# Side-chain choices for a minibinder against a Thiothrix association-domain protein

A binder at this site faced a mixed chemical problem: covering alanine-rich helical surface while accommodating the charged and polar side chains around it. Burying nonpolar surface is generally favorable, but taking water away from a charge is costly unless a partner replaces it. The target was a Thiothrix protein containing a calcium/calmodulin-dependent protein kinase II association domain, and the binder was a helical miniprotein of 66 residues.

Target sequence: MTSRVTTSASMQSRAPRGAVTGAYVGNTTPPPVDVDALFKRWDAALHTRSVDAVVACYSHDAVLLPTVADEPHVGHKSIADYFKHFLAGSPRGTVTERHVQVGWDMAVDMGTYSFVFADGRKVTARYTFVYRPRAGEWLITHHHSSVLPEQFCKV

Starting binder: SLRDLSPEEREARLAQRIRLFLTMIGASKADSDEGDAAFNEFRKELRRVFDRAIFDRVYAEWEADR

The two are predicted to dock like this:
Amino acid sequence: MTSRVTTSASMQSRAPRGAVTGAYVGNTTPPPVDVDALFKRWDAALHTRSVDAVVACYSHDAVLLPTVADEPHVGHKSIADYFKHFLAGSPRGTVTERHVQVGWDMAVDMGTYSFVFADGRKVTARYTFVYRPRAGEWLITHHHSSVLPEQFCKV
Amino acid sequence: SLRDLSPEEREARLAQRIRLFLTMIGASKADSDEGDAAFNEFRKELRRVFDRAIFDRVYAEWEADR
Repeated sequence: MTSRVTTSASMQSRAPRGAVTGAYVGNTTPPPVDVDALFKRWDAALHTRSVDAVVACYSHDAVLLPTVADEPHVGHKSIADYFKHFLAGSPRGTVTERHVQVGWDMAVDMGTYSFVFADGRKVTARYTFVYRPRAGEWLITHHHSSVLPEQFCKV
Repeated sequence: SLRDLSPEEREARLAQRIRLFLTMIGASKADSDEGDAAFNEFRKELRRVFDRAIFDRVYAEWEADR
């Protein structure tokens, strides 16, 4: 029998084994938002290679910061331009560590995720997704992604 | 405008959003086993994000119209 613990946002009520290293389920607190489902909708849109479907997960005023030093991508047109390039590699994402904070009008999902690309390349990055309600739908209003430096250390 | 939509207005906007997602994916998927699988995967995750009763009704209508 494995551990009963799920994690990060609530150490005591669901202590699954995964809680230790990123198996934290990422479930939302009381009923209205499920950040795991929101991530999986976004990731499934990547699998379809539809730039429009990916961008539709973002609010019209969303800010995407794909690397710390890069220029922000604000709004759907700029975000679409970024994903035209990102989708070319056919990425598939997996959350490897998750910490969730939910407020009355905002949900923050942060941690690390990994992408596997069609050529077999793997990349791990730190992420933050901020979701806010827009006309009753939770949309990404802020997305920060920073690739771990160790993976590109090829001096 | 504010986000003090009536329950009916909110449901209508959510239904419109669901149809938009389904149409974008259906129009862009490859006509292949891989494209079908990607569509079905997205459909399942979309169902997790929206109210299930609203999603199931809208999906049945959308599927009947295509």

All structures and outcomes here were computed, and none was measured. Each variant was made from, and compared with, the working design, meaning the best binder up to that point. Mutations always refer to the binder.

1. M24A and F50R were made together. M24, in helix 1, had rested on target D52 and A53, and the loop residue F50 on target E137. The prediction put this variant about level with the working design, and it was not kept. The binder adopted a different pose, with A24 against target V63 and H142 and R50 lacking a steady partner, so the tie said little about either mutation in the original pose.

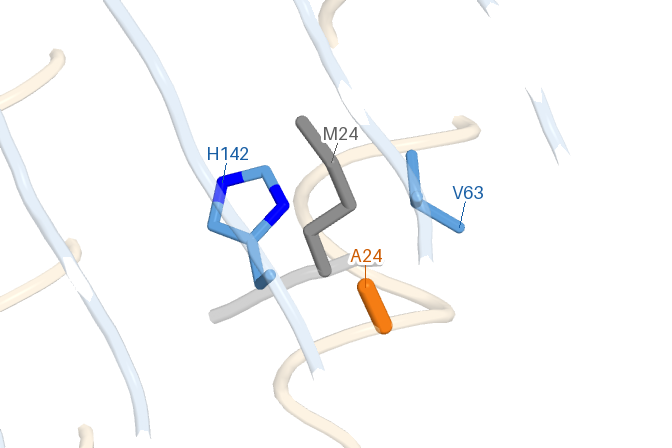
M24A near target V63 and H142, with the old binder laid onto the new pose (old side chain gray, new one orange, target residues blue). These views use one predicted model apiece and draw its polar contacts as dashes; the text follows the consensus of the predictions, so the two can differ.

2. L14H and F42W changed helices 1 and 2. L14 had touched target G136 and E137, while F42 lay across target R41, A44, A45, T48 and A53. In this variant the modelled interaction was greatly weakened, and no reliable pose emerged. Tryptophan may have been too bulky, or histidine too polar to replace leucine, but the pairing left the cause unresolved.

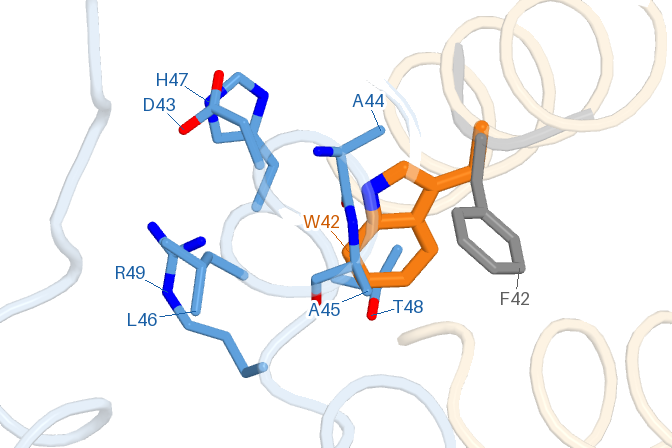
F42W laid onto the earlier pose, beside target residues D43 through R49.

3. S28A removed a hydroxyl from a helix 1 residue that had only grazed target S50. Predicted affinity was much higher, and S28A entered the working design. A28 now sat against target S50, and binder R13 and F21 gained contacts with target A135 and R41, respectively. Target R41 also lost its contact with binder E45 and lay closer to the like-charged binder R17. Alanine favors helices and is easier to bury than serine, which may have helped the helix settle.

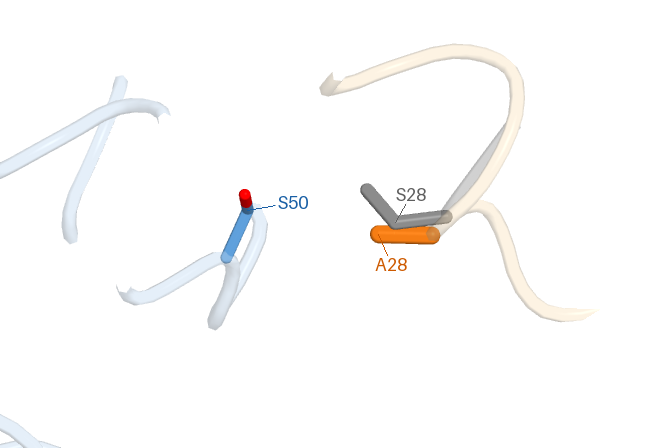
S28A beside target S50.

4. E41D shortened a helix 2 glutamate that had touched target A44 and H47 and hydrogen-bonded to the latter. The variant was predicted to fall far behind the working design, and it could not be placed with confidence. Aspartate kept the charge, so its shorter reach toward the histidine or its poorer fit in a helix was the likelier cause.

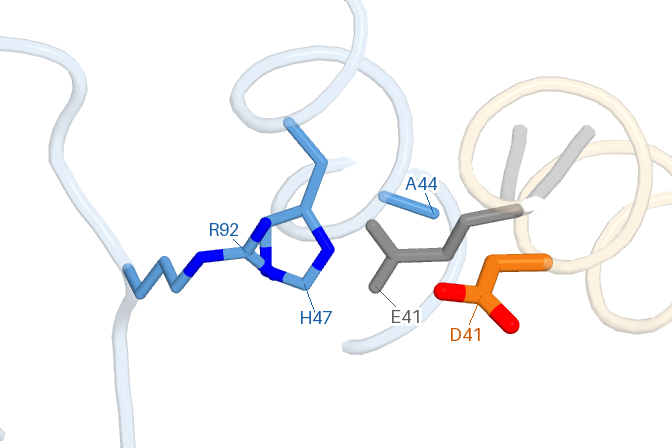
E41D with target A44, H47 and R92.

5. F50L replaced the aromatic ring that had leaned on target E137. The computed interaction was much weaker, with no dependable pose. Since leucine is also hydrophobic, the ring's size or flat shape may have mattered in this binding arrangement.

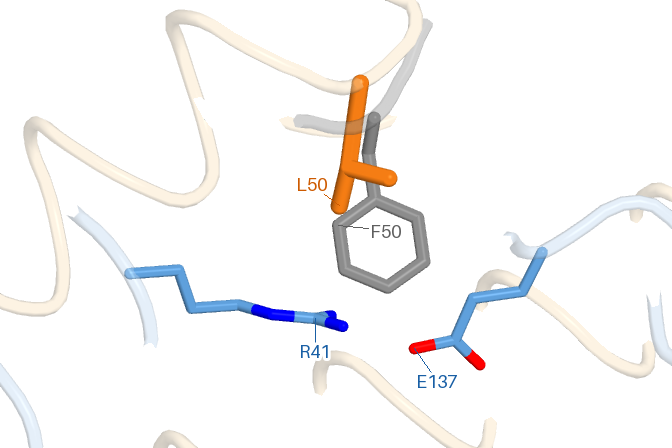
F50L laid onto the earlier pose, near target R41 and E137.

6. E45I put a branched hydrocarbon in place of a helix 2 glutamate lying against target K40 and A44. Expected affinity was higher, and E45I joined S28A in the working design. I45 contacted target A37, K40 and R41, although binder L5, A28 and A38 lost their contacts with target A135, S50 and T48, respectively. Lysine and arginine carry their charges on long nonpolar stems, and isoleucine probably covered those stems better than glutamate had.

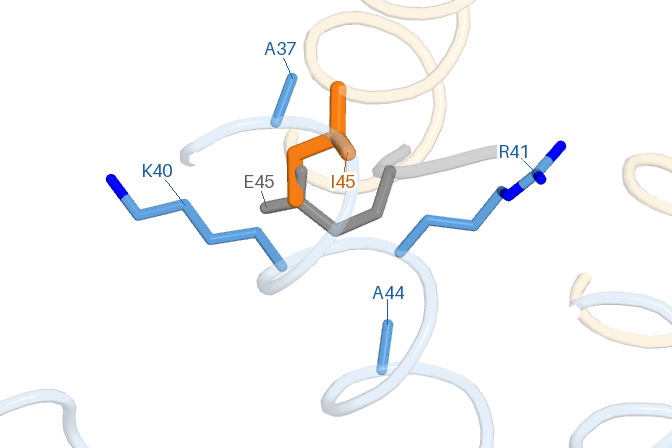
E45I among target A37, K40, R41 and A44.

7. R17H altered a helix 1 arginine that had formed a salt bridge with target E137 and a hydrogen bond to the backbone of target A56, despite lying near target R41. The prediction placed it far behind the working design and gave no trustworthy pose. Histidine, shorter and mostly neutral, presumably could not maintain both polar links.

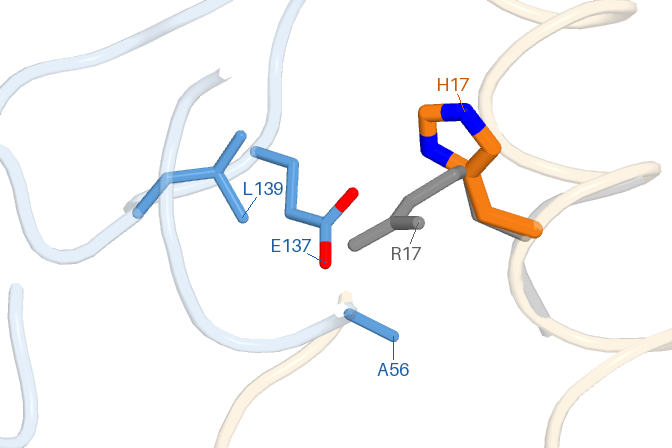
R17H laid onto the earlier pose, with target A56, E137 and L139.

8. R13Y changed a helix 1 residue that had just brushed target A135. The modelled interaction was essentially preserved, and the mutation was not adopted. Y13 rested more fully on A135, while binder R17 shifted its packing from target E137 to A56. These small adjustments at the rim apparently added up to little.

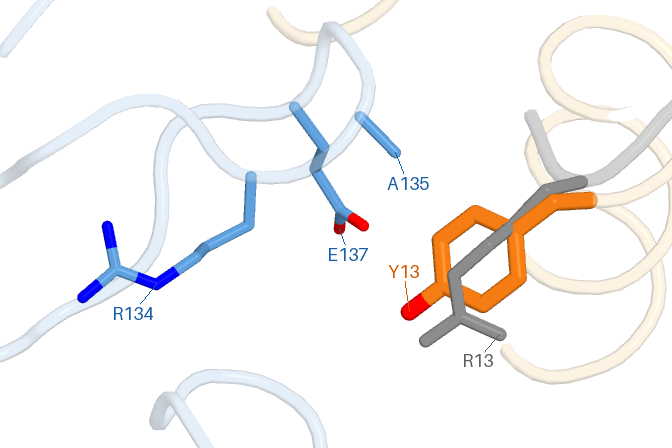
R13Y beside target R134, A135 and E137.

9. P7Q replaced a proline early in helix 1 that had no lasting contact with the target. Predicted affinity was lower than the working design's. Q7 skimmed target G26 and N27, and binder F42 gained a contact with target R41, neither of which explained the decline. Proline often suits the first turn of a helix, so the cost may have arisen within the binder.

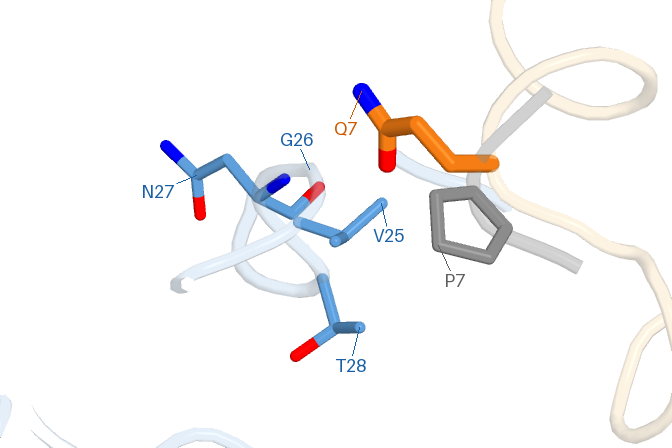
P7Q near target V25, G26, N27 and T28.

10. F21R and F50H exchanged two phenylalanines. F21, in helix 1, had nestled against target R41, A56 and C57, and F50 against target E137. The variant was predicted to trail the working design by a wide margin, and its pose was uncertain. Arginine would have brought charge onto a largely nonpolar patch beside another arginine, though the change at position 50 could also have contributed.

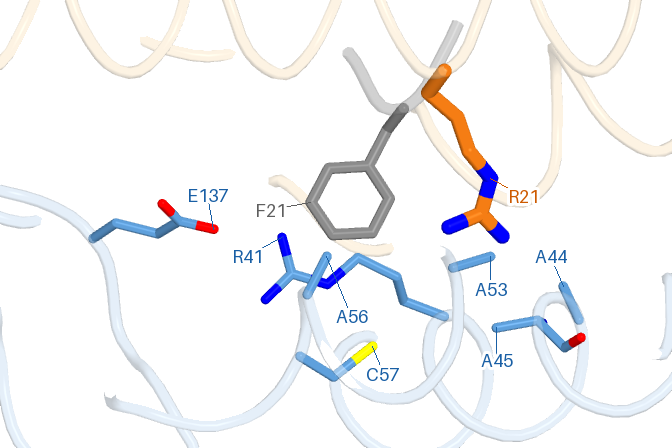
F21R laid onto the earlier pose, with target residues including R41, A56 and C57.

11. K29F changed a loop lysine with no steady target partner, and V49N changed a helix 2 valine seated on target A37, L38 and R41. The computed interaction was sharply weakened, leaving no convincing pose. A polar amide in the valine's nonpolar seat was a plausible cause, but neither mutation was examined alone.

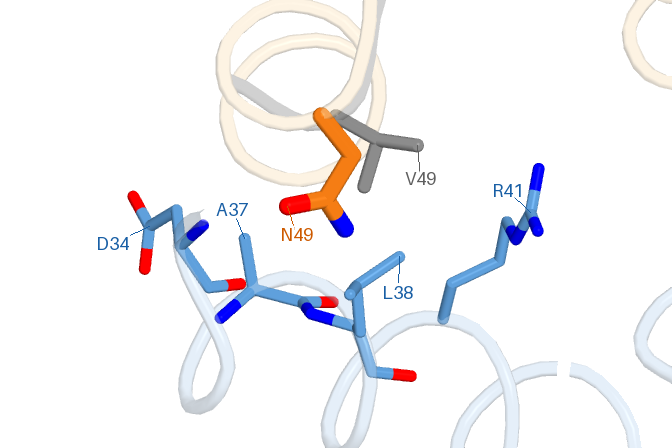
V49N laid onto the earlier pose, near target D34, A37, L38 and R41.

12. F21E put an acid where the ring had met target R41, A56 and C57. Predicted affinity was far lower, even though E21 formed a salt bridge with target R41 and binder F50 gained a contact with that same arginine. The charge pair apparently could not repay the loss of the ring's packing on A56 and C57.

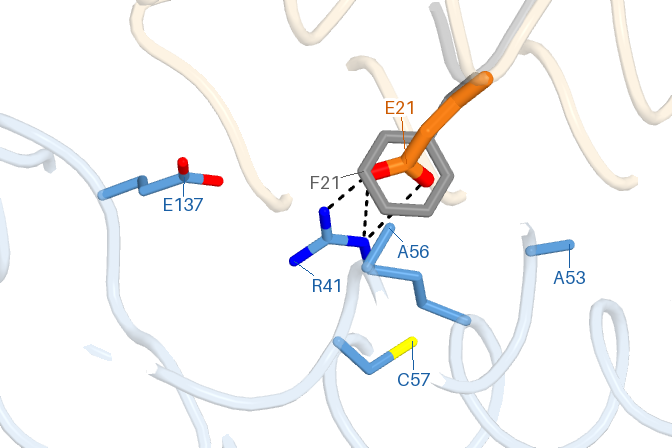
F21E with target R41, A53, A56, C57 and E137.

13. V49E introduced a charge at the valine touching target A37, L38 and R41. The variant came out far behind in the prediction, without a reliable pose. Despite the nearby arginine, burying a carboxylate against alanine and leucine was probably too costly, a reading consistent with the variant containing V49N.

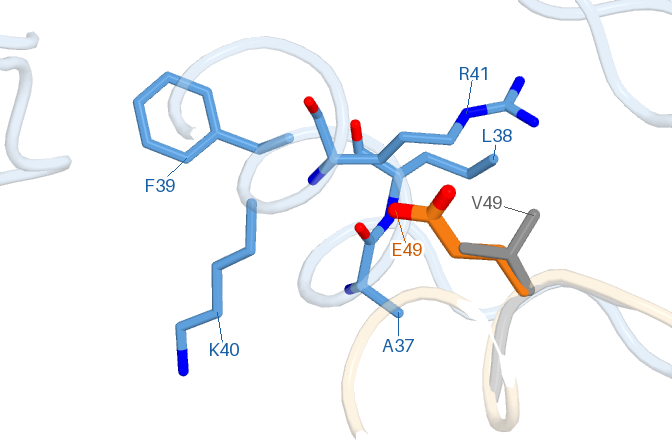
V49E laid onto the earlier pose, beside target residues A37 through R41.

14. I54V trimmed a helix 3 residue that had made no persistent contact with the target. The modelled interaction was about unchanged, and the working design kept I54. V54 also lacked a steady partner, so this conservative change probably lay outside the interface.

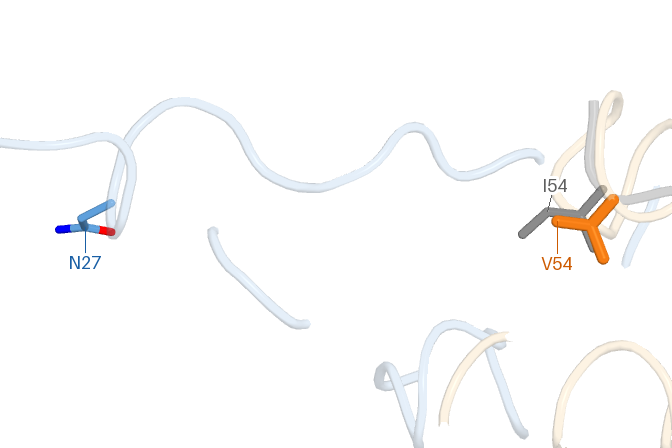
I54V with target N27.

15. V49E and F50R placed opposite charges side by side, where V49 had touched target A37, L38 and R41 and F50 had touched target E137. Expected affinity was much lower, and the binder could not be confidently positioned. V49E alone had already produced a large predicted loss, and any attraction between binder R50 and target E137 evidently did not offset it.

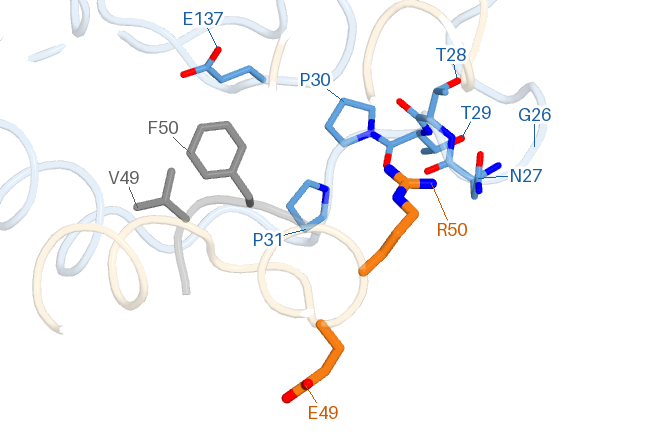
V49E and F50R laid onto the earlier pose, with target G26 through P31 and E137.

16. A28I and F42H changed residues that by then rested on target T48 and A44, respectively. The variant was predicted to come out ahead, and it became the working design. I28 contacted target H47 and T48, while H42 kept the A44 contact and hydrogen-bonded to H47. Binder L14, M24 and I25 lost contacts with target E137, D52 and T48, respectively. Fuller packing and the hydrogen bond may both have helped, but their contributions could not be separated.

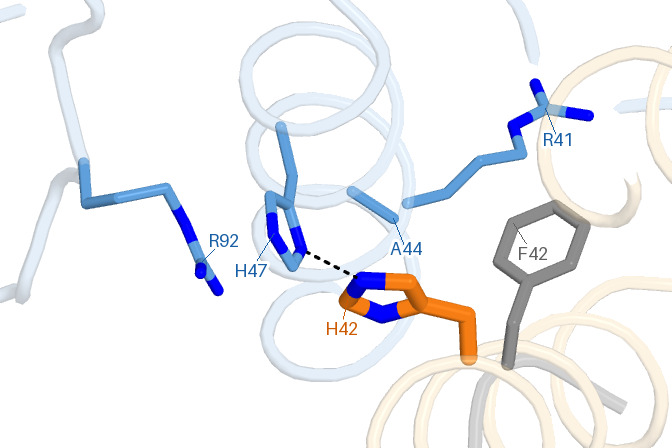
F42H with target R41, A44, H47 and R92.

The best design overall carried S28I (by way of alanine), F42H and E45I. It had a confidently predicted interface and ranked far above the starting binder.

Final binder: SLRDLSPEEREARLAQRIRLFLTMIGAIKADSDEGDAAFNEHRKILRRVFDRAIFDRVYAEWEADR

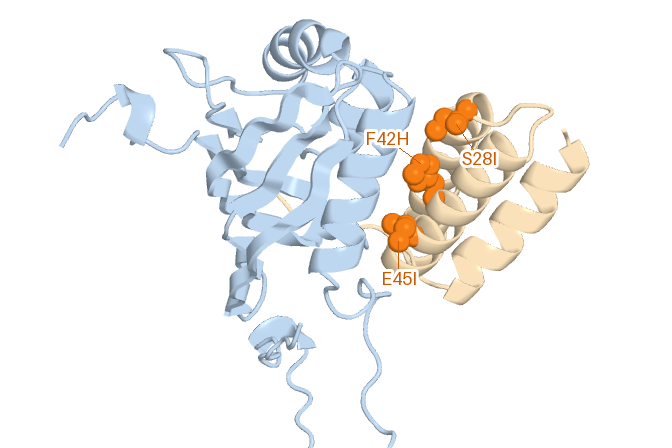
The final complex, with the target pale blue, the binder pale orange and side chains that differ from the start as orange spheres.

The predictions favored a binder whose first two helices presented a nonpolar center. That meant F21 against target R41, A56 and C57, I45 and V49 around target A37 and R41, and the adjoining loop's F50 against target E137. Near target H47 and T48, they favored a nonpolar residue at binder position 28, with I28 and H42 the best pairing tried. Long polar side chains completed the picture: R17 reached target E137 and the A56 backbone, and glutamate was preferred to aspartate at binder position 41. Binder R48 formed salt bridges with target D34 and D36 but was never varied.

The predictions disfavored charged or polar replacements at binder positions 21 and 49, even where a salt bridge was available. They also disfavored shortening R17 or E41, exchanging F50 for leucine and replacing P7 with glutamine, whereas the changes tried at positions 13 and 54 made little difference.